# Designing a nanobody against an ASCH domain protein

The target is an ASCH domain-containing protein from Staphylococcus hominis.

Target sequence: MTVDSFWEKFLNDYPEYKNKTYSAWGFGVDATELSELVKKGIKTASTSTFRLYAIDGEELPKVNDLSIVLDGSEKPVCVIEHKKVYQVPFKDVTEEHAFKEGEGERTLEYWRQEHYKFFIPLFERYNLEFTDDDIVVCEEFECLFSE

Starting nanobody, numbered sequentially along the chain: EVQLQASGGGLVQAGGSLRLSCAASGRTPRIGAMAWFRQAPGKEREFVTAINWTSGLTSYTDSVKGRFTISRDNAKNTVYLEMNSLKPEDTAVYYCATKLSRLTSSGRVTPEFKYWGQGTQVTVSS

Co-folded model of the target and the binder:
Amino acid sequence: MTVDSFWEKFLNDYPEYKNKTYSAWGFGVDATELSELVKKGIKTASTSTFRLYAIDGEELPKVNDLSIVLDGSEKPVCVIEHKKVYQVPFKDVTEEHAFKEGEGERTLEYWRQEHYKFFIPLFERYNLEFTDDDIVVCEEFECLFSE
Amino acid sequence: EVQLQASGGGLVQAGGSLRLSCAASGRTPRIGAMAWFRQAPGKEREFVTAINWTSGLTSYTDSVKGRFTISRDNAKNTVYLEMNSLKPEDTAVYYCATKLSRLTSSGRVTPEFKYWGQGTQVTVSS
């Protein structure tokens, strides 16, 4: 199923969104697994690094943005609505946020180890050093639609 | 096809200033970001700074933060680099590069800078 066809199915159930735009994206690691966690309501949050938004040419997420989450084959899995967006230093990310990310043990320690593994290589690509003082963008979202 | 034309390089004394510009021409679809990279003799090309085309957000490598300022003129498809307090270590060929607009966010794979200018030489003497 294409992204556009999936959006049309969503609009059949949620016609109030007919004039809204959406973005479509997949998680950078374990996209199929993480997208299934979103579909199941286990993963309700995500984290990105602020410094890379300029380099990537991406807009910061905003409350009420709509996204189609893709799996590892770039197939649509669900529609989410962004409910909360805030910025904090990496060192200040909370246990509550780590739990909402729904990954592995759902603990802050697990969350930090996995995100070090993910963020450090991204920064090294541009000769940037990722540190605990780096600002991260924390997002919370709800799955509105799947299938 | 996007063609990038960089200009404004030259020879300056340490502590001096230069302003580089880079204009995009040809078929210019939606630009996502424009960036400056540099390559000193015998070294690999390294990132200097970038600007998000839509939002104006900027990022700088630590060695230039506070001394260099990137800016853009969306109407002219042009990016600028104001270089102040120049040091001999800033001597390099400076390249502009662009990414086209694509979706990336929270953990997505980031596309590479696809289009590159020919570069302009900056030489800082002591």
């Amino acid at each position: 199923m294409t992204v556009d066809s999936f959006w049309e199915k969503f609009l059949n159930d949620y016609p109030e969104y007919k004039n809204k735009t959406y973005s479509a994206w997949g998680f950078g690691v374990d996209a199929t697994e993480l997208s299934e966690l979103v579909k199941k309501g286990i993963k309700t949050a995500s984290t990105s690094t602020f410094r890379l938004y300029a380099i990537d040419g991406e807009e910061l997420p905003k409350v009420n943005d709509l996204s189609i989450v893709l799996d590892g084959s770039e197939k649509p899995v669900c529609v989410i609505e962004h409910k909360k967006v805030y910025q904090v230093p990496f060192k200040d990310v909370t246990e509550e946020h780590a739990f909402k990310e729904g990954e592995g043990e759902r603990t802050l320690e697990y969350w930090r180890q996995e995100h070090y593994k993910f963020f450090i290589p991204l920064f090294e690509r541009y000769n940037l050093e990722f540190t605990d003082d780096d600002i991260v963008v924390c997002e919370e979202f709800e799955c509105l639609f799947s299938e | 096809e996007v063609q990038l034309q960089a200009s404004g390089g030259g020879l300056v004394q340490a502590g001096g200033s230069l302003r580089l510009s880079c204009a995009a021409s040809g078929r210019t679809p939606r630009i996502g970001a424009m960036a400056w990279f540099r390559q000193a003799p015998g070294k690999e090309r390294e990132f200097v700074t970038a600007i998000n085309w839509t939002s104006g957000l900027t990022s700088y490598t630590d060695s230039v933060k506070g001394r260099f300022t990137i800016s853009r003129d969306n109407a002219k498809n042009t990016v600028y680099l104001e270089m102040n307090s120049l040091k001999p270590e800033d001597t390099a060929v400076y390249y502009c590069a662009t990414k086209l607009s694509r979706l990336t966010s929270s953990g997505r794979v980031t596309p590479e800078f696809k289009y590159w200018g020919q570069g302009t030489q900056v030489t800082v003497s002591s």

All structures and outcomes here are computed, and none has been tested in the laboratory.

## CDR contacts around the target's G57 and E58

What does N52M/S106L do to the binder? Its N52, in CDR2, hydrogen bonds to the backbone of target Y53 and E58 and rests against G57, while S106 in CDR3 only grazes the target.

Predicted affinity is lower, so the starting design stays. M52 lies against target G57, E58 and E59 without those hydrogen bonds, and L106 makes only faint contact. Methionine lacks asparagine's amide, which may explain the loss, although the two swaps cannot be separated.

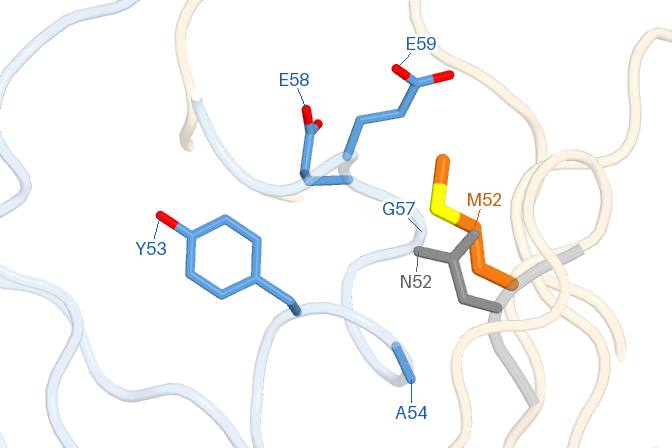
N52M beside target Y53, G57, E58 and E59, with the old side chain gray, the new one orange and target residues blue. The close-ups each come from a single predicted structure, whose polar contacts are dashed; the description keeps to bonds found in a majority of the models.

Is there room for G32Q/G107M? Binder G32 in CDR1 skims target G57, and G107 in CDR3 skims G28 and F118.

The candidate ranks worse and is dropped. It has no reliable placement on the target. Glycine fits tight spaces and unusual backbone turns, so either larger residue might disturb its loop.

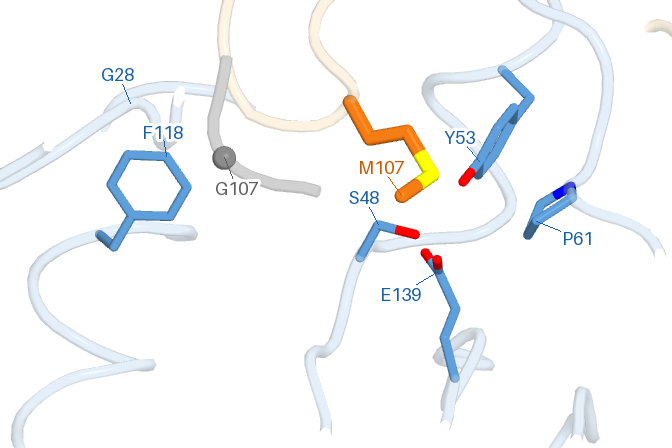
G107M laid onto the earlier pose, near target G28, Y53 and F118.

How about I51L/R108Y, where binder I51 lightly meets target A54 and R108 brushes G26, F27 and G28?

This pair is predicted to bind more weakly. Its pose is uncertain, and such faint original contacts do not explain the result.

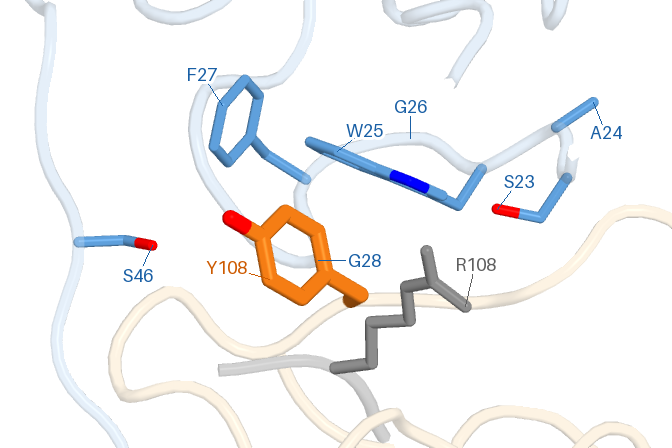
R108Y beside the target stretch from S23 to G28.

Binder T104 hydrogen bonds to target E58 and leans against it, while S106 sits at the fringe. What follows from T104F/S106T?

The swaps are predicted to be damaging. The nanobody shifts, neither new residue keeps a stable contact, and binder T110 loses its hold on target D56. Phenylalanine cannot replace a hydroxyl's bond to glutamate, which may contribute.

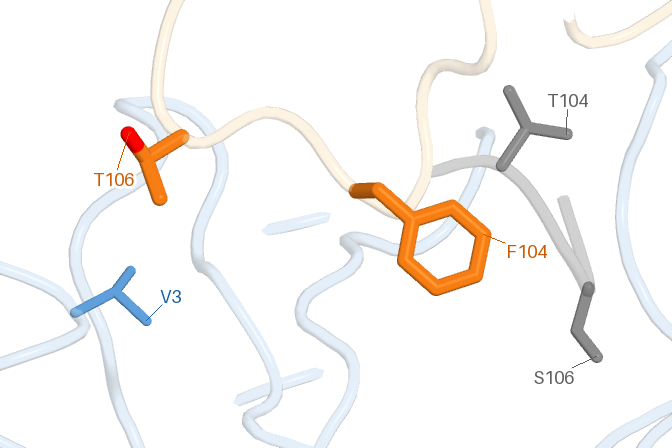
T104F/S106T with the old binder laid onto the new pose, and target V3 drawn.

## The target's F50 to D56 helix and adjoining loop

Can the binder take G32R/R108N/F113Y? G32 and R108 make only glancing contacts, but F113 in CDR3 rests on target I55.

Predicted affinity is much lower, and no dependable pose emerges. A tyrosine hydroxyl may suit the nonpolar I55 poorly, though the charge added at 32 or removed at 108 could matter as much.

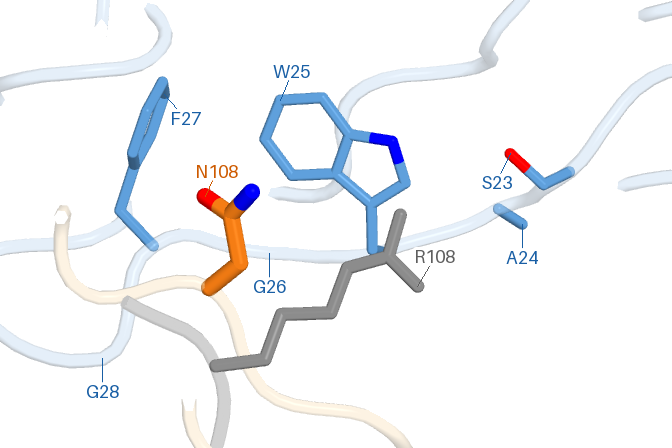
R108N beside the target stretch from S23 to G28.

What about R102H/F113I, which makes the residue on target I55 aliphatic and replaces a binder arginine that just reaches E58?

This candidate ranks far worse. Its position on the target is unresolved. With both tyrosine and isoleucine faring badly, the site may prefer phenylalanine's flat, nonpolar ring, but neither swap is made alone.

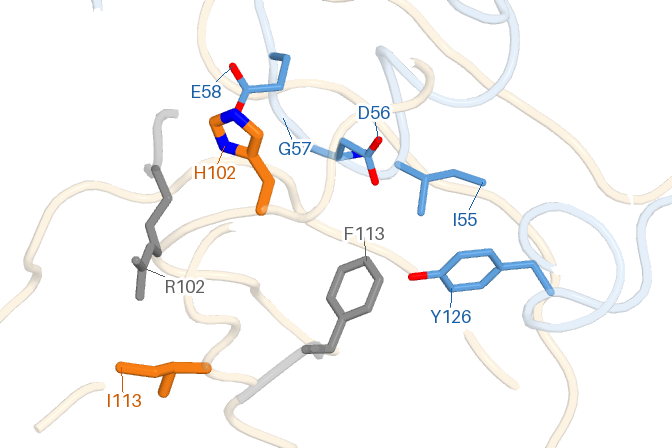
R102H/F113I laid onto the earlier pose, near target I55, D56, E58 and Y126.

In CDR2, binder T54 grazes target E59, and L57 nestles against F50 and L60. How does T54D/L57S fare?

It is predicted to bind much more weakly. There is no trustworthy pose to inspect, but chemistry suggests an explanation: aspartate brings negative charge toward a glutamate, and serine gives up a hydrophobic contact.

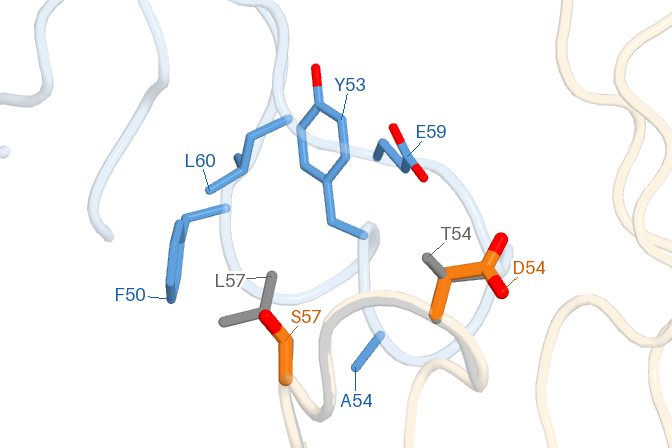
T54D/L57S laid onto the earlier pose, near target F50, E59 and L60.

And if that leucine grows, in L57W/T110K? Besides its contact with target F50 and L60, this alters binder T110, which touches and hydrogen bonds to D56.

Predicted affinity falls sharply, and the binder finds no convincing placement. Tryptophan may be too bulky where serine is too small. Lysine might seem a natural partner for D56, but its length could defeat a fit suited to threonine.

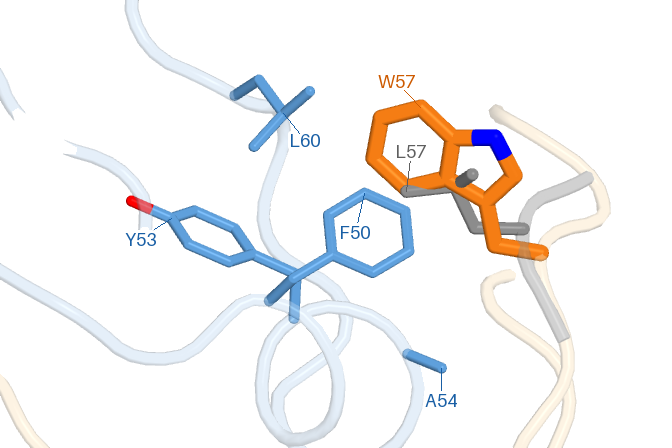
L57W beside target F50, Y53, A54 and L60.

What comes of T104I/G107D/E112H in CDR3? Binder T104 bonds to target E58, G107 skims G28 and F118, and E112 is just within reach of R125.

The combination is predicted to be strongly damaging and leaves the pose in doubt. Losing the hydroxyl at 104 and the glycine at 107 are both plausible causes. The starting sequence is still the best design so far.

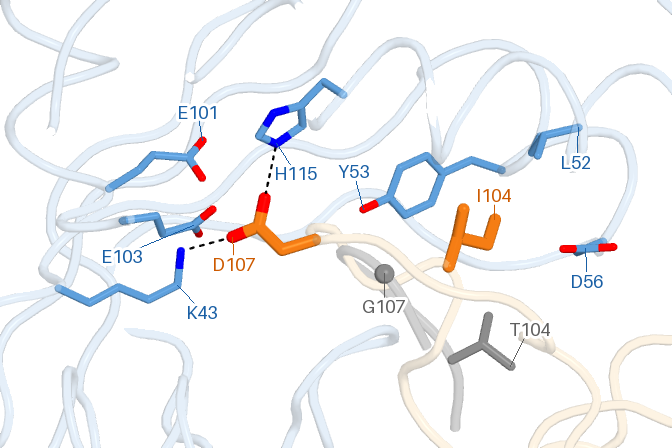
T104I/G107D with nearby target residues including Y53, D56, E103 and H115.

## The edge of CDR2 and the middle of CDR3

Would T58Y/G107V change much, given that binder T58 only brushes target A54 and G107 is similarly peripheral?

The candidate ranks worse. Y58 still hardly meets A54, while V107 lies against target E74, and binder T110 loses its contacts with D56. Methionine, aspartate and valine at 107 all appear in weaker candidates, suggesting that the loop needs glycine's small size or flexibility.

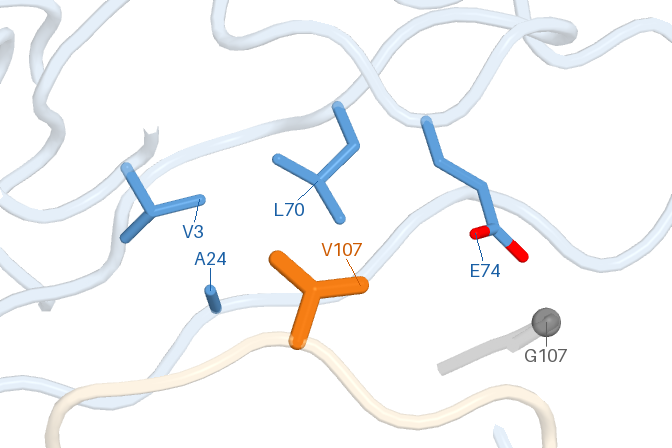
G107V with the old binder laid onto the new pose, near target A24, L70 and E74.

Binder T54 is close to target E59, and L103 rests on A24. What is the effect of T54N/L103G?

Predicted affinity is higher, and this becomes the best design so far. N54 now lies against E59 and hydrogen bonds to it, while G103 has no lasting contact. Unlike aspartate, a neutral amide can donate a hydrogen bond to glutamate without repelling it. Glycine may also relax CDR3, so the credit could belong to either swap.

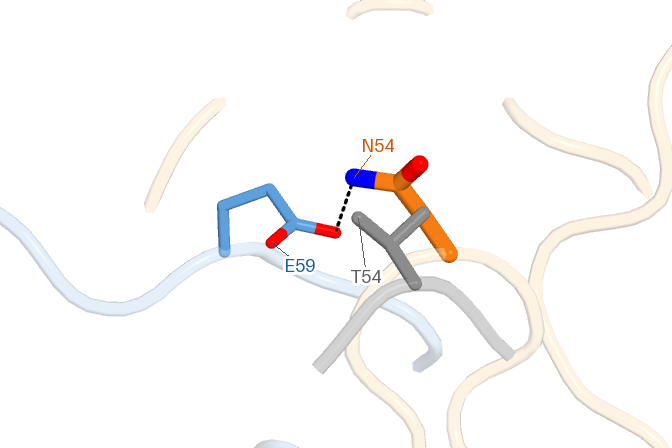
T54N beside target E59.

With those swaps carried forward, how does N52M/T104L do? Binder N52 still bonds to the backbone of target Y53 and E58, but T104 now merely skims A24 and W25.

It ranks far worse, with no settled pose. Both candidates carrying M52 lose ground, consistent with a need for the amide. Nonpolar replacements for T104 also keep appearing in weaker candidates, even here without its bond to E58.

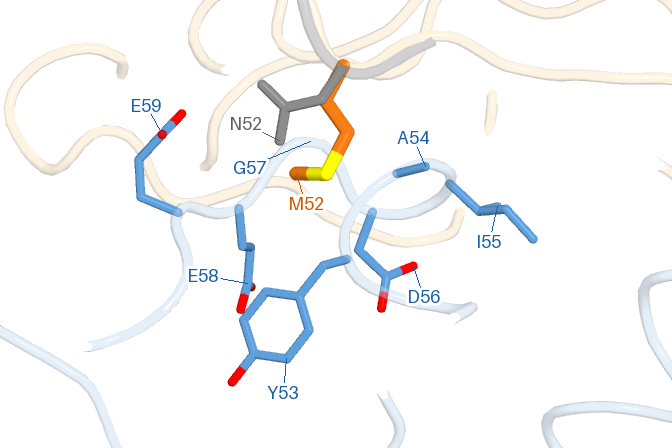
N52M laid onto the earlier pose, beside the target stretch from Y53 to E59.

Binder S59 sits against target I55, while G103 has no steady partner. Where does S59G/G103V lead?

Binding is predicted to be weaker, and the pair is discarded. G59 only grazes target A54, and V103 gains nothing. Binder S106 picks up target W25, but K99 no longer rests against D56. Removing the side chain at 59 probably leaves I55 less covered, and valine may stiffen CDR3.

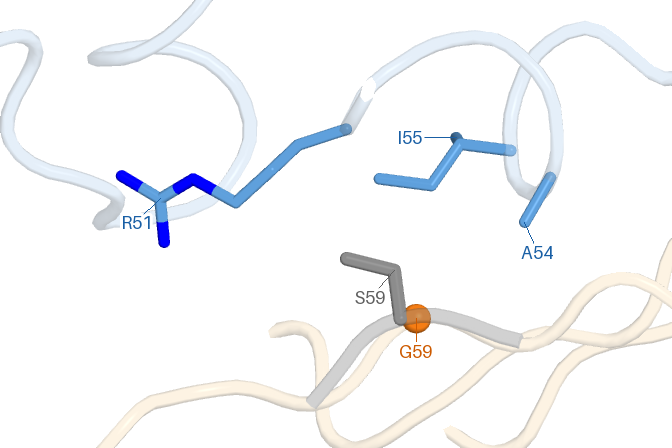
S59G near target R51, A54 and I55.

Does L100A/S106A/V109K matter when all three sit at the margins? Binder L100 has no regular contact, S106 brushes target W25 and E58, and V109 brushes G26 and G28.

The set is predicted to be advantageous and joins the best design so far. A100 remains without a partner, A106 lightly meets target S48 and Y53, and K109 skims G26 to G28. These contacts do not account for the gain. Loop shape, or added positive charge near an acidic surface, might be involved.

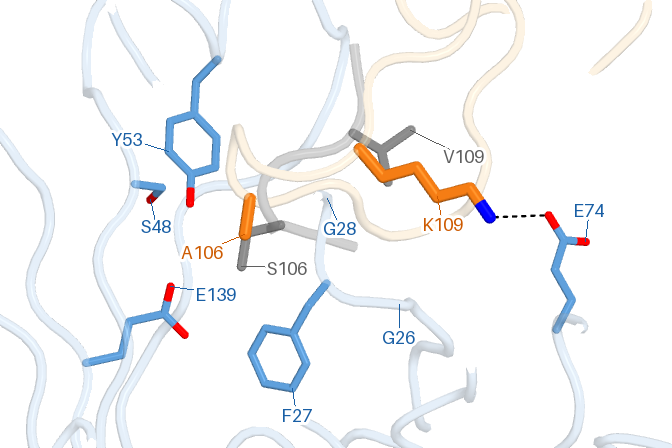
S106A/V109K near target G26, F27, G28, S48 and Y53.

What happens with S101P/A106S/K114D? Binder S101 hydrogen bonds to target E58, A106 grazes S48 and Y53, and K114 has no consistent partner.

The swaps are predicted to be tolerated, ranking about the same, and are not kept. None of the new residues holds a stable contact. The bond from S101 therefore seems dispensable, unless another swap offsets its loss.

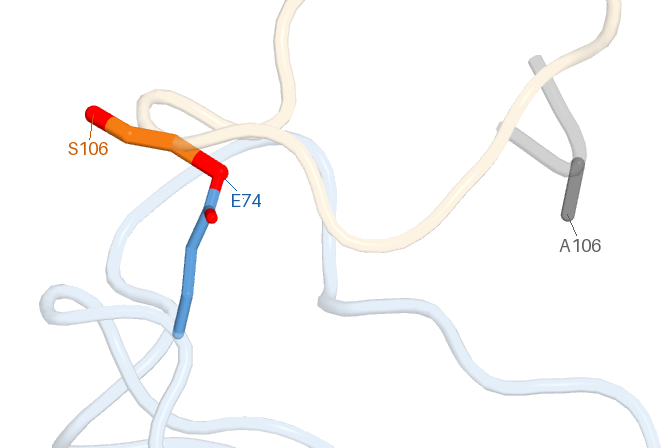
A106S with the old binder laid onto the new pose, and target E74 drawn.

## Binder position 59 and the CDR3 contacts

Binder S59 touches target I55, and S101 bonds to E58. What does enlarging both, with S59L/S101H, bring?

The candidate is predicted to bind more tightly and is now the best design so far. L59 spreads across target R51, I55 and L128, while H101 bonds to the backbone of G57 and lies against E59. Binder T104 gains target P61, A106 gains W25, and K99 trades its salt bridge with D56 for a bond to that residue's backbone. Leucine plausibly fills a hydrophobic patch that serine and glycine leave exposed, though histidine may share the credit.

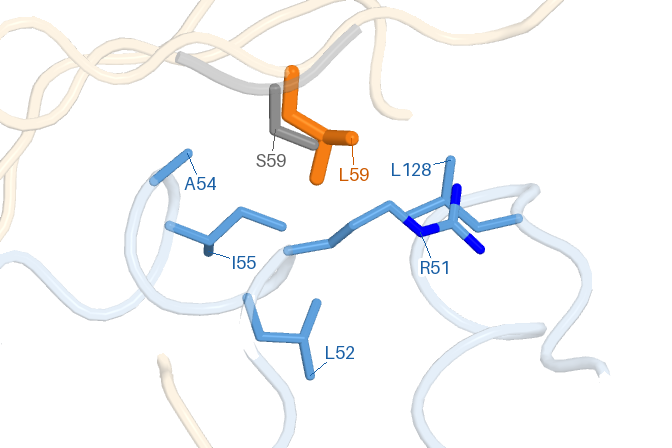
S59L beside target R51, I55 and L128.

How does R30Y/L59M/A106L compare? Binder R30 in CDR1 forms a salt bridge with target E59, the binder's L59 covers R51, I55 and L128, and A106 rests on W25.

Predicted affinity is far lower. Y30 loses the salt bridge and only skims target G57, M59 no longer reaches L128, and L106 stays on W25. Binder H101 and T104 lose their packing against target E59 and P61, while K99 reverts to its salt bridge. The missing charge at 30 and reduced coverage at 59 are likely contributors.

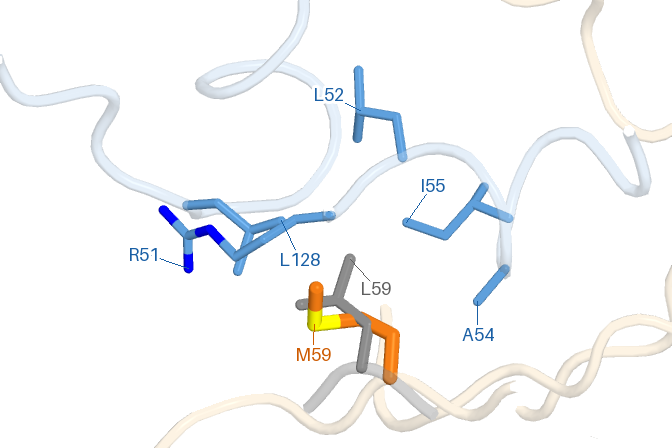
L59M beside target R51, I55 and L128.

What if L59S/A106S restores both serines, replacing the leucine on target R51, I55 and L128 and the alanine on W25?

It ranks worse and is set aside. The pose moves, S59 retains only I55, and S106 leaves W25 to brush E58. Binder H101 loses its bond to target G57, T104 leaves P61, and K99 returns to its earlier contacts. Since A106S was part of a tolerated set, the loss of leucine is the likelier cause, although that set had a different background.

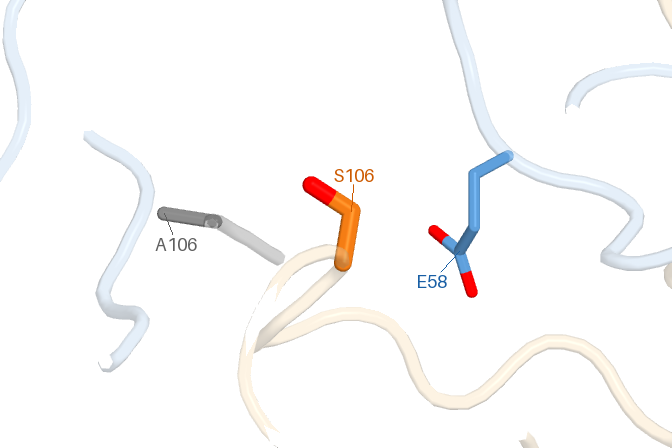
A106S with the old binder laid onto the new pose, and target E58 drawn.

## What the target wants from a binder

The best design overall carries T54N/S59L/L100A/S101H/L103G/S106A/V109K. It ranks far better than the start, and its interface is predicted with moderate confidence.

Final sequence: EVQLQASGGGLVQAGGSLRLSCAASGRTPRIGAMAWFRQAPGKEREFVTAINWNSGLTLYTDSVKGRFTISRDNAKNTVYLEMNSLKPEDTAVYYCATKAHRGTSAGRKTPEFKYWGQGTQVTVSS

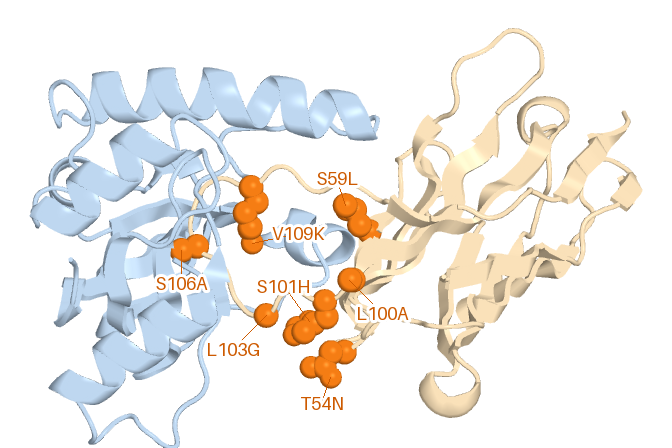
The whole final complex, with the target pale blue, the binder pale orange and side chains that differ from the start as orange spheres.

The predictions favor nonpolar cover for the target's helix around I55. Binder F47, A50, L59, P111 and F113 surround that residue, with L59 extending to L128, while binder L57 covers F50, Y53 and A54. Leucine appears to be the best fit tried at both 57 and 59.

Along the target's acidic D56 to E59 stretch, they favor hydrogen bond donors and positive charge. Binder N52 and H101 bond to the backbone, N54 and R30 engage E59, and K99 and K109 engage D56.

In CDR3, they favor small residues at 103, 104, 106 and 107, where the loop runs past target E59, W25 and S46. Binder R108, peripheral at first, ends up against target H115, F118 and F119 and forms a salt bridge with E103.

The predictions argue against nonpolar replacements for binder N52 or T104, an acid at 54, bulk at 106 or 107, and giving up R30, L57, R108 or F113. Every swap is made alongside others, so these preferences remain inferences.